# A nanobody against a HotDog ACOT-type protein

An aspartate on a helix stands out at this site, its negative charge lying beside largely nonpolar strands. The target is a HotDog ACOT-type domain-containing protein from Actinomycetes, and the binder is a nanobody. All structures and binding effects here are computed predictions, plausible but unmeasured.

Target: MTDEEKRVQQAALSRVELRKAIEAEMTSQTYTSASTAPEVTHRFLAKPTDVNWGGNVHGGTAMEWIDEAATSVTMAWSGERTVAVYAGGIRFYQPVHIGDLVEVTARLVRTDARSMGVMVHLRAGNPRERHDQLPLAIHASMTYMATDLDGQPLPARPFTPTTDEDKALHAHVVRLRALRAEYEPIPLVAPQQATVKMTD

Starting nanobody: QVQLVESGGGLVQAGGTLKLSCAASGSIFSIALTAWYRQAPGKQRELVASINPFGRTDYADSVKGRFTISKDNAENTLYLRMNSLKPEDTAVYYCKAFDFEGGDFYEYWGQGTQVTVSS

Computed backbone of the complex, before any changes:
Amino acid sequence: MTDEEKRVQQAALSRVELRKAIEAEMTSQTYTSASTAPEVTHRFLAKPTDVNWGGNVHGGTAMEWIDEAATSVTMAWSGERTVAVYAGGIRFYQPVHIGDLVEVTARLVRTDARSMGVMVHLRAGNPRERHDQLPLAIHASMTYMATDLDGQPLPARPFTPTTDEDKALHAHVVRLRALRAEYEPIPLVAPQQATVKMTD
Amino acid sequence: QVQLVESGGGLVQAGGTLKLSCAASGSIFSIALTAWYRQAPGKQRELVASINPFGRTDYADSVKGRFTISKDNAENTLYLRMNSLKPEDTAVYYCKAFDFEGGDFYEYWGQGTQVTVSS
Repeated sequence: MTDEEKRVQQAALSRVELRKAIEAEMTSQTYTSASTAPEVTHRFLAKPTDVNWGGNVHGGTAMEWIDEAATSVTMAWSGERTVAVYAGGIRFYQPVHIGDLVEVTARLVRTDARSMGVMVHLRAGNPRERHDQLPLAIHASMTYMATDLDGQPLPARPFTPTTDEDKALHAHVVRLRALRAEYEPIPLVAPQQATVKMTD
Repeated sequence: QVQLVESGGGLVQAGGTLKLSCAASGSIFSIALTAWYRQAPGKQRELVASINPFGRTDYADSVKGRFTISKDNAENTLYLRMNSLKPEDTAVYYCKAFDFEGGDFYEYWGQGTQVTVSS
């Protein structure tokens, strides 16, 4: 695991601990607004039809689960239909097995003029074992867009992070965006004759 | 800087089938929302079908059940298979990709390919 991957995993674990503290505070009948970020969690058992030959969930199925959770939170936030427009910050930490309890948490962390940045944590573990928190299996940083009926971008409803947790997630996504801006696209095939094909 | 090139258009009789292709100069279809649009003479350009990075598709009501969008990430190519074509499908068809680079959205369009459906 790279140093960056270790930092991302540690930040995810810190967010879970903060979430537990917020939940405990709420169950003590004292409500405090420790987070204002829109968030959704989908929970289910990984079924036999979700797995490949080796008994692990197919990566494409996990991506569908991630997309569904992120779509849900962005639709709820925007009031519009939404679609994924970019998926570049996906990390796989461990496999998801048949029969695991799966928790997919999608959280809005950033907006700009036309996009919504979503952080998704997919956790999975054997439901017959005791877990304070299911182990992290996948972490993803996604970009979504609200669309009109013609598929054109709509303005994003602004989100301003206010809690320490929300600000930390926001800063993480901003850093991922900055790192991606330093890379150029890489062709999948032999370079084409770009001067002819690069004209408008 | 992504260039998109459409192919596969042409003249076809009503009820016929065509398959459009869109080749990209960069690795775009695995990481970005991509789509087919069309523009008939005298009309506005309209969305026909889209496919997101995860493979989720969406279709205009007028083509649902007849058209299929797909992609081949290994070939870096987006497809539109058009079945049961009608004269109303006559249009220039455009490939579009949204790319999110440097913190900004970029919209890349192909030059278009003509589809003409005779009755």

Numbering is sequential along each chain, and residues are the nanobody's unless marked as the target's. Each round edits the running best, initially the starting nanobody.

## Round 1: F54I, D99R, D104E

CDR2's F54 rests on target M63, D67, A84, A87 and M142, while CDR3's D99 and D104 lack steady contacts. What do these replacements do?

Result: They are predicted to boost binding and are kept. The pose shifts, I54 loses target A84, and R99 remains unengaged. E104 forms a salt bridge with target K197, perhaps through its longer reach.

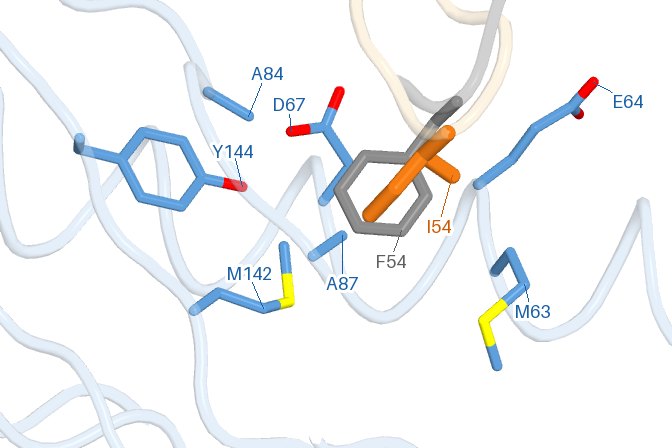
F54I near target M63 and D67, with old side chains gray, new ones orange and target residues blue. The close-ups each come from a single predicted structure, whose polar contacts are dashed; the description keeps to bonds found in a majority of the models.

## Round 2: R99F, E107S

In CDR3, R99 is unengaged, while E107 pairs backbones with target T195 and touches V196. Can both charges go?

Result: Predicted binding diminishes sharply, with no reliable pose. Serine may support the backbone pairing poorly.

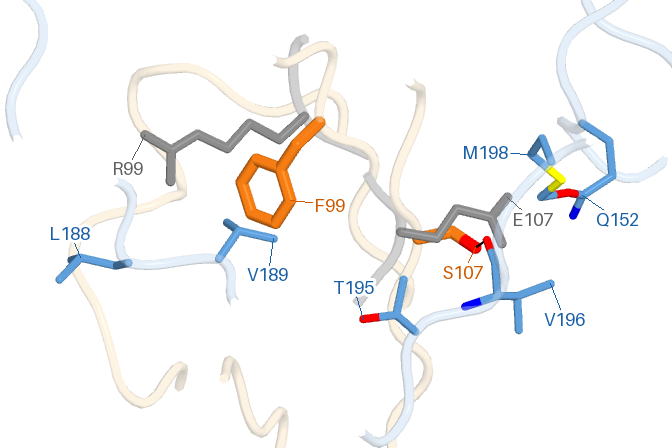
E107S and R99F near target T195 and V196.

## Round 3: L33M, R56K, D58N, R99Q

CDR1's L33 touches target V83 and V85. CDR2's R56 binds target D67 and T71, D58 pairs with target R81, and R99 is free. Are similar side chains interchangeable?

Result: The set is predicted to diminish binding greatly and leaves the placement uncertain. Disturbed salt bridges could contribute.

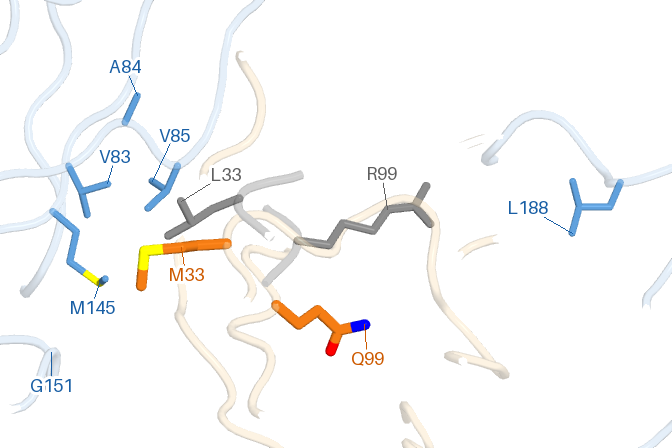
L33M and R99Q near target V83 and V85.

## Round 4: F98L, F100L

In CDR3, F98 contacts target V85, M145, P153 and M198, and F100 contacts target V85, Y86, T143 and D200. How do leucines compare?

Result: The pair is predicted to boost binding and carries forward. L98 retains only target M145, and L100 target T143 and D200. The reduced contacts do not explain the gain.

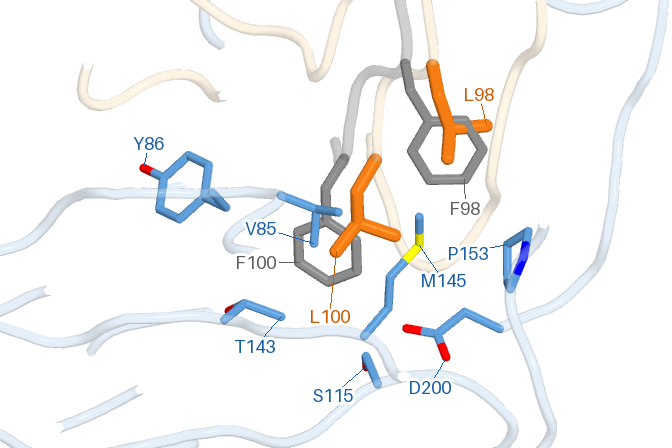
F98L and F100L near target V85, T143 and M145.

## Round 5: P53I, G103R, E107I, Y108W

CDR2's P53 touches target V85. In CDR3, G103 pairs backbones with target D200, E107 contacts target Q152, T195 and V196, and Y108 touches target V189 and A194. What follows?

Result: A predicted boost in binding makes this the running best. I53 spreads along the target strand from A84 to A87. R103 gains a salt bridge to target D112, though it nears the like-charged target R177. I107 preserves the backbone pairing, and W108 keeps target A194. Strand coverage and the new charge pair may both help.

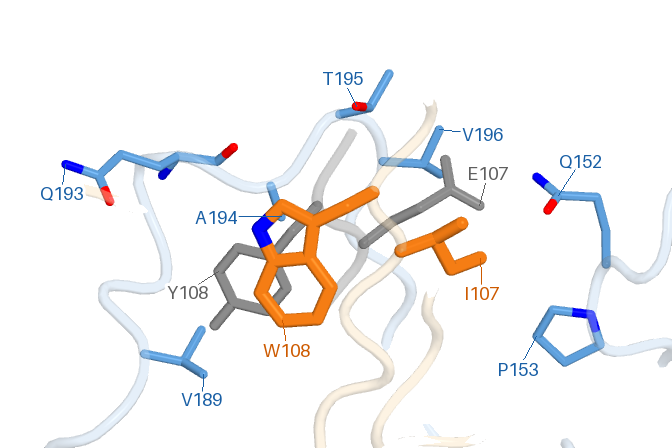
E107I and Y108W near target A194, T195 and V196.

## Round 6: K96L, L98E, F105V

In CDR3, K96 hydrogen-bonds to the backbone of target D150 and G151, and L98 touches target M145. F105 nestles among target V85, R114, M145, P153, M198 and D200. How do the replacements fare?

Result: Binding is predicted to diminish steeply, and no dependable pose emerges. Leucine cannot supply lysine's hydrogen bonds, while glutamate and the smaller valine probably suit this nonpolar patch poorly.

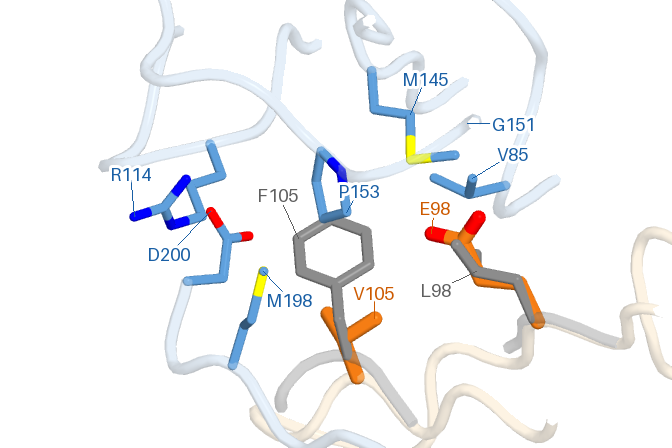
L98E and F105V, laid onto the earlier pose, near target M145 and P153.

## Round 7: L98S, L100F

These CDR3 leucines now touch target M145 and V85, respectively. Can bulk move from one to the other?

Result: The change is predicted to diminish binding greatly. The pose shifts, S98 loses steady contact, and F100 keeps target V85. Since earlier designs tolerate F100, the small, polar serine is the likelier cause.

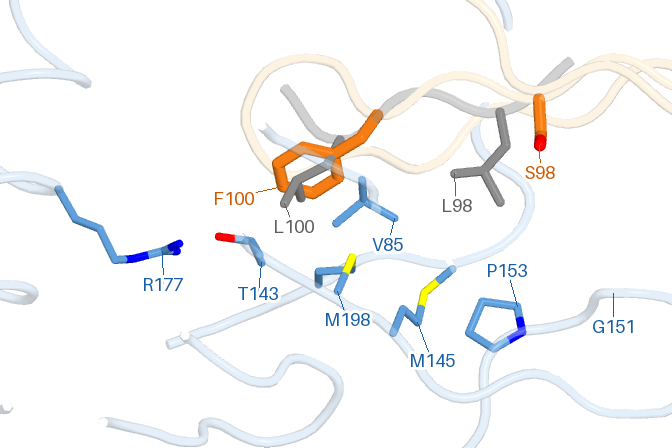
L98S and L100F near target M145 and V85.

## Round 8: N52Y, L100V, R103H, E104D

CDR2's N52 hydrogen-bonds to target D67. L100 touches target V85, R103 binds target D112 and D200, and E104 now bonds to target T199. What happens?

Result: Predicted binding diminishes heavily, without a trustworthy pose. Tyrosine may crowd target D67, and histidine is a poor salt-bridge partner.

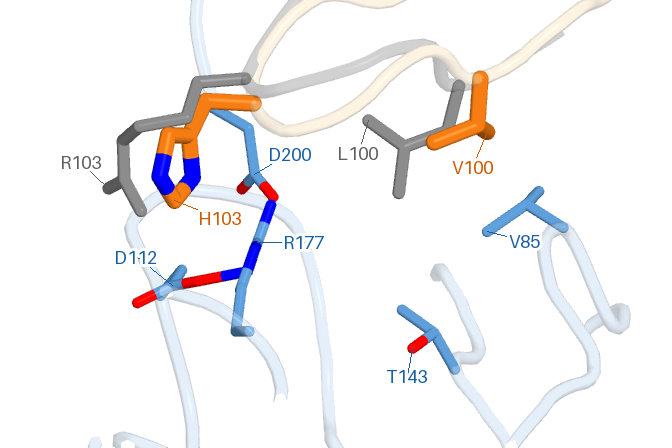
R103H and L100V, laid onto the earlier pose, near target D112 and V85.

## Round 9: I28T, L33T, I53L, F105P

In CDR1, I28 is free and L33 touches target V83. I53 lines target A84 to A87, and F105 pairs backbones with target M198. Do the replacements fit?

Result: Together they are predicted to diminish binding severely. In a shifted pose, T28 stays free, T33 bonds to target A84's backbone, and L53 loses target A87. P105 retains only target M145 and P153, plausibly because proline lacks both the aromatic ring and a backbone NH.

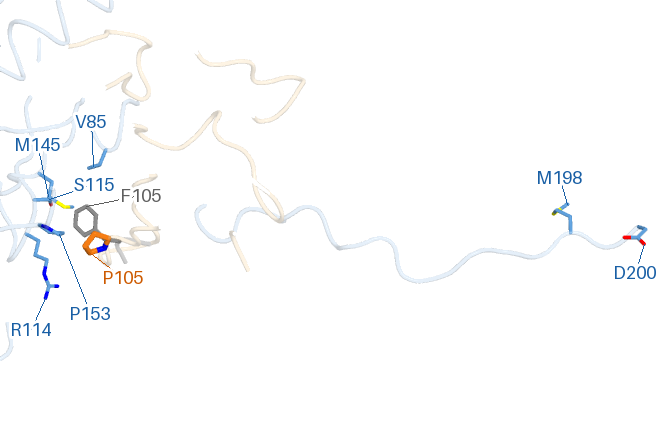
F105P near target M145, P153 and M198.

## Round 10: R56G, L100M, E101D, F105L

R56 forms salt bridges with target D67 and E68. L100 and F105 share target V85, and CDR3's E101 is unengaged. What is the effect?

Result: Modelled binding is much diminished, and the pose is unresolved. Glycine erases the charge pairing, and leucine may underfill F105's space.

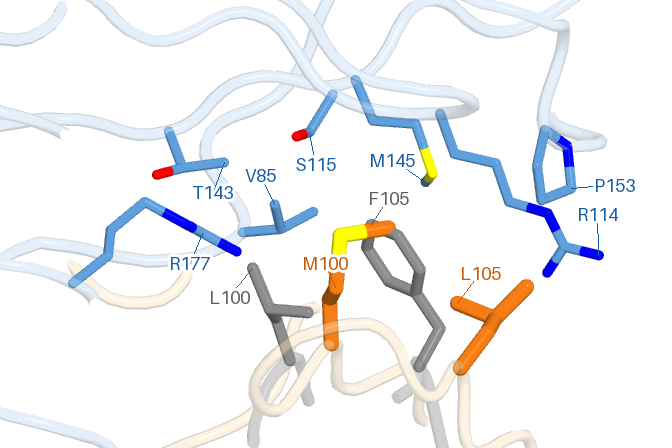
F105L and L100M near target V85 and M145.

## Round 11: I31S, I53F

CDR1's I31 touches target L188, and I53 covers target A84 to A87. What comes of shrinking one and enlarging the other?

Result: This is predicted to diminish binding. F53 covers the same residues, but S31 only grazes target V85, so the lost hydrophobic contact may matter.

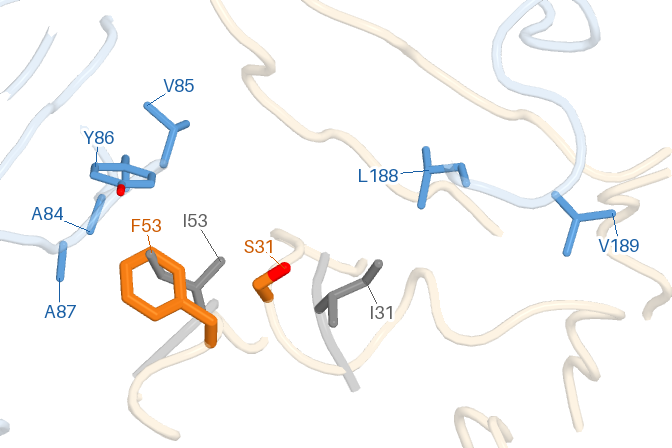
I31S and I53F near target L188 and Y86.

## Round 12: I28D, L33F, I107R

I28 is free, L33 touches target V83, and I107 lies along target T195 and V196. Is there room for charge and bulk?

Result: Binding is predicted to diminish drastically, with no convincing placement. Phenylalanine might crowd the strand, but no replacement is tested alone.

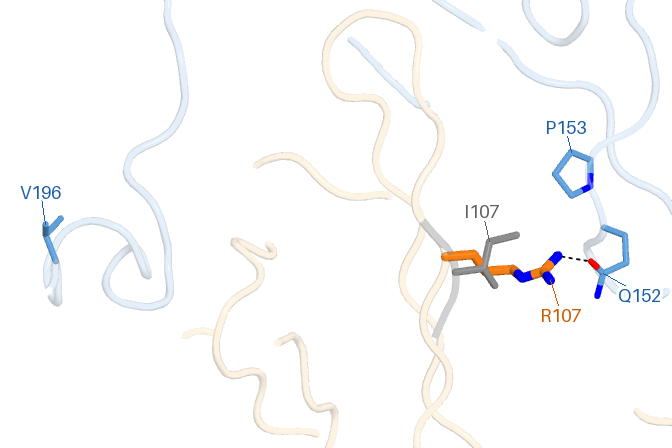
I107R near target Q152 and V196.

## Round 13: N52E, G102N, R103N, F105Y

N52 bonds to target D67, and CDR3's G102 backbone to target R177. R103 pairs with target D112, and F105 sits against target M145 and P153. How do these polar replacements behave?

Result: They are predicted to diminish binding greatly, leaving the pose undetermined. E52 could repel target D67, and N103 cannot form a salt bridge.

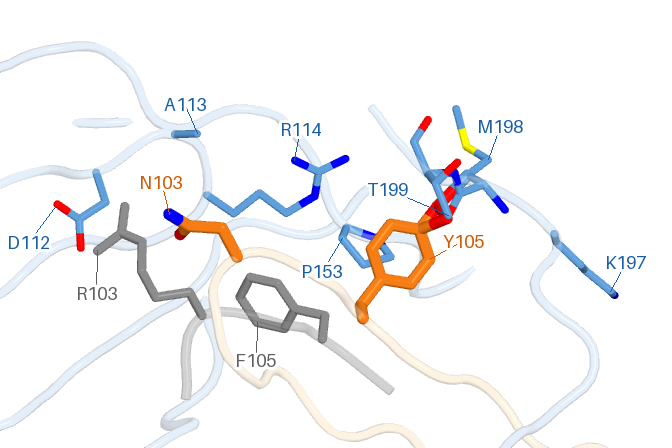
F105Y and R103N near target P153 and D112.

## Round 14: I54F, W108Y

I54 touches target M63 and D67, and W108 touches target A194. What does restoring the starting residues do?

Result: The reversal is predicted to diminish binding. F54 adds target A84, A87 and M142, and Y108 keeps target A194, while Y106 loses target P191. The contacts offer no clear explanation.

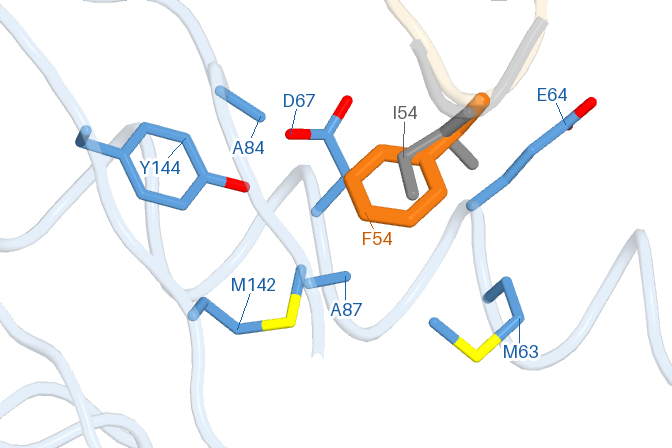
I54F near target M63, D67 and M142.

## Round 15: L33F, N52Y, E101N, I107L

L33, N52 and I107 contact target V83, D67 and V196, respectively, and E101 is free. Does the interface accommodate these replacements?

Result: Predicted binding diminishes markedly, and no credible pose appears. F33 and Y52 each recur from an earlier large loss, suggesting crowding without proving it.

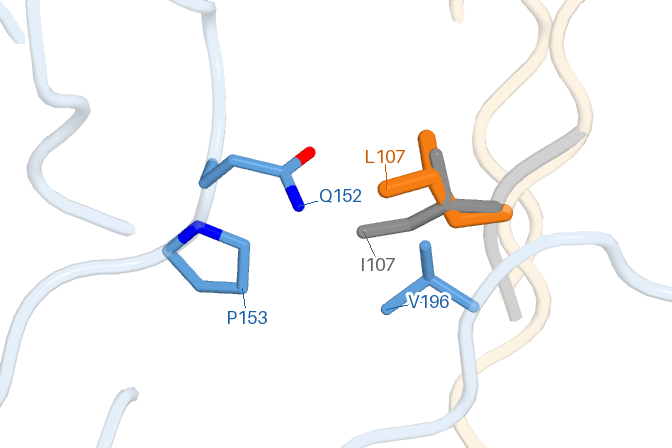
I107L, laid onto the earlier pose, near target V196.

## Round 16: L98I, R103K

L98 touches target M145, and R103 binds target D112 and D200 near R177. Do close relatives serve?

Result: Binding is predicted to stay about level, so the running best stands. I98 adds target P153. K103 keeps the backbone bond to target D200 but loses both the salt bridge and the nearby like charge, changes that may offset each other.

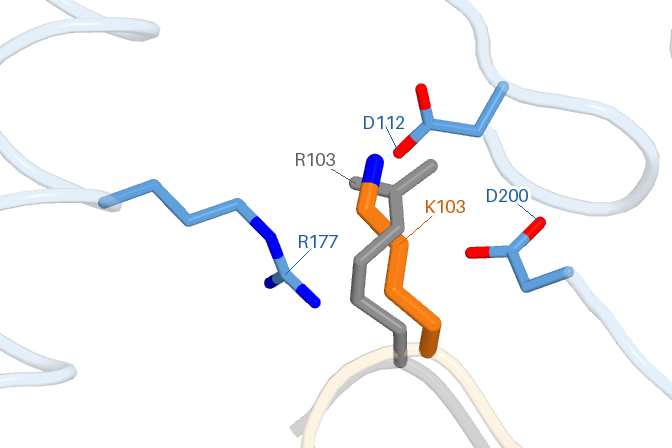
R103K near target D112, R177 and D200.

## What this target wants

The best design is that of round 5, which includes the replacements of rounds 1 and 4. It is predicted to bind far better than the start, with a moderately confident interface.

Final nanobody: QVQLVESGGGLVQAGGTLKLSCAASGSIFSIALTAWYRQAPGKQRELVASINIIGRTDYADSVKGRFTISKDNAENTLYLRMNSLKPEDTAVYYCKALRLEGREFYIWWGQGTQVTVSS

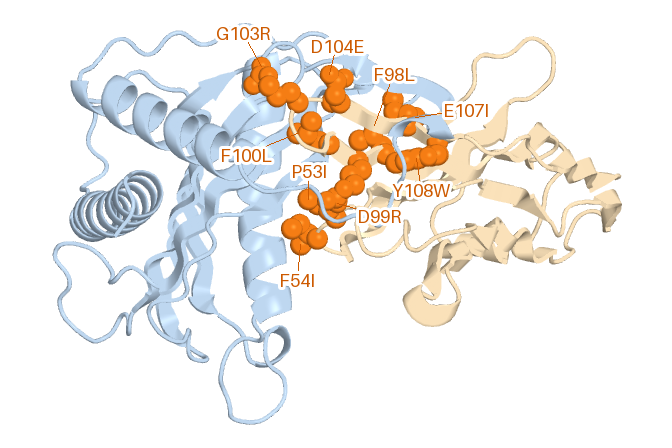
The final complex, target pale blue and nanobody pale orange, with changed side chains as orange spheres.

Most replacements come in groups, so individual preferences are inferences. In CDR1 and CDR2, the predictions favor aliphatic side chains at 31, 33, 53 and 54 against target L188, V83 to A87 and M63. They also favor N52 and R56 facing the acidic helix around target D67.

In CDR3, they favor a nonpolar residue at 98 against target M145, leucine at 100, and phenylalanine at 105 among target V85, M145, P153 and M198. Arginine or lysine suits 103, and backbone pairing at 103, 105 and 107 holds the target's tail.

The predictions argue against bulk at 33, aromatic or acidic residues at 52, losing R56, polar residues at 98, and replacing F105.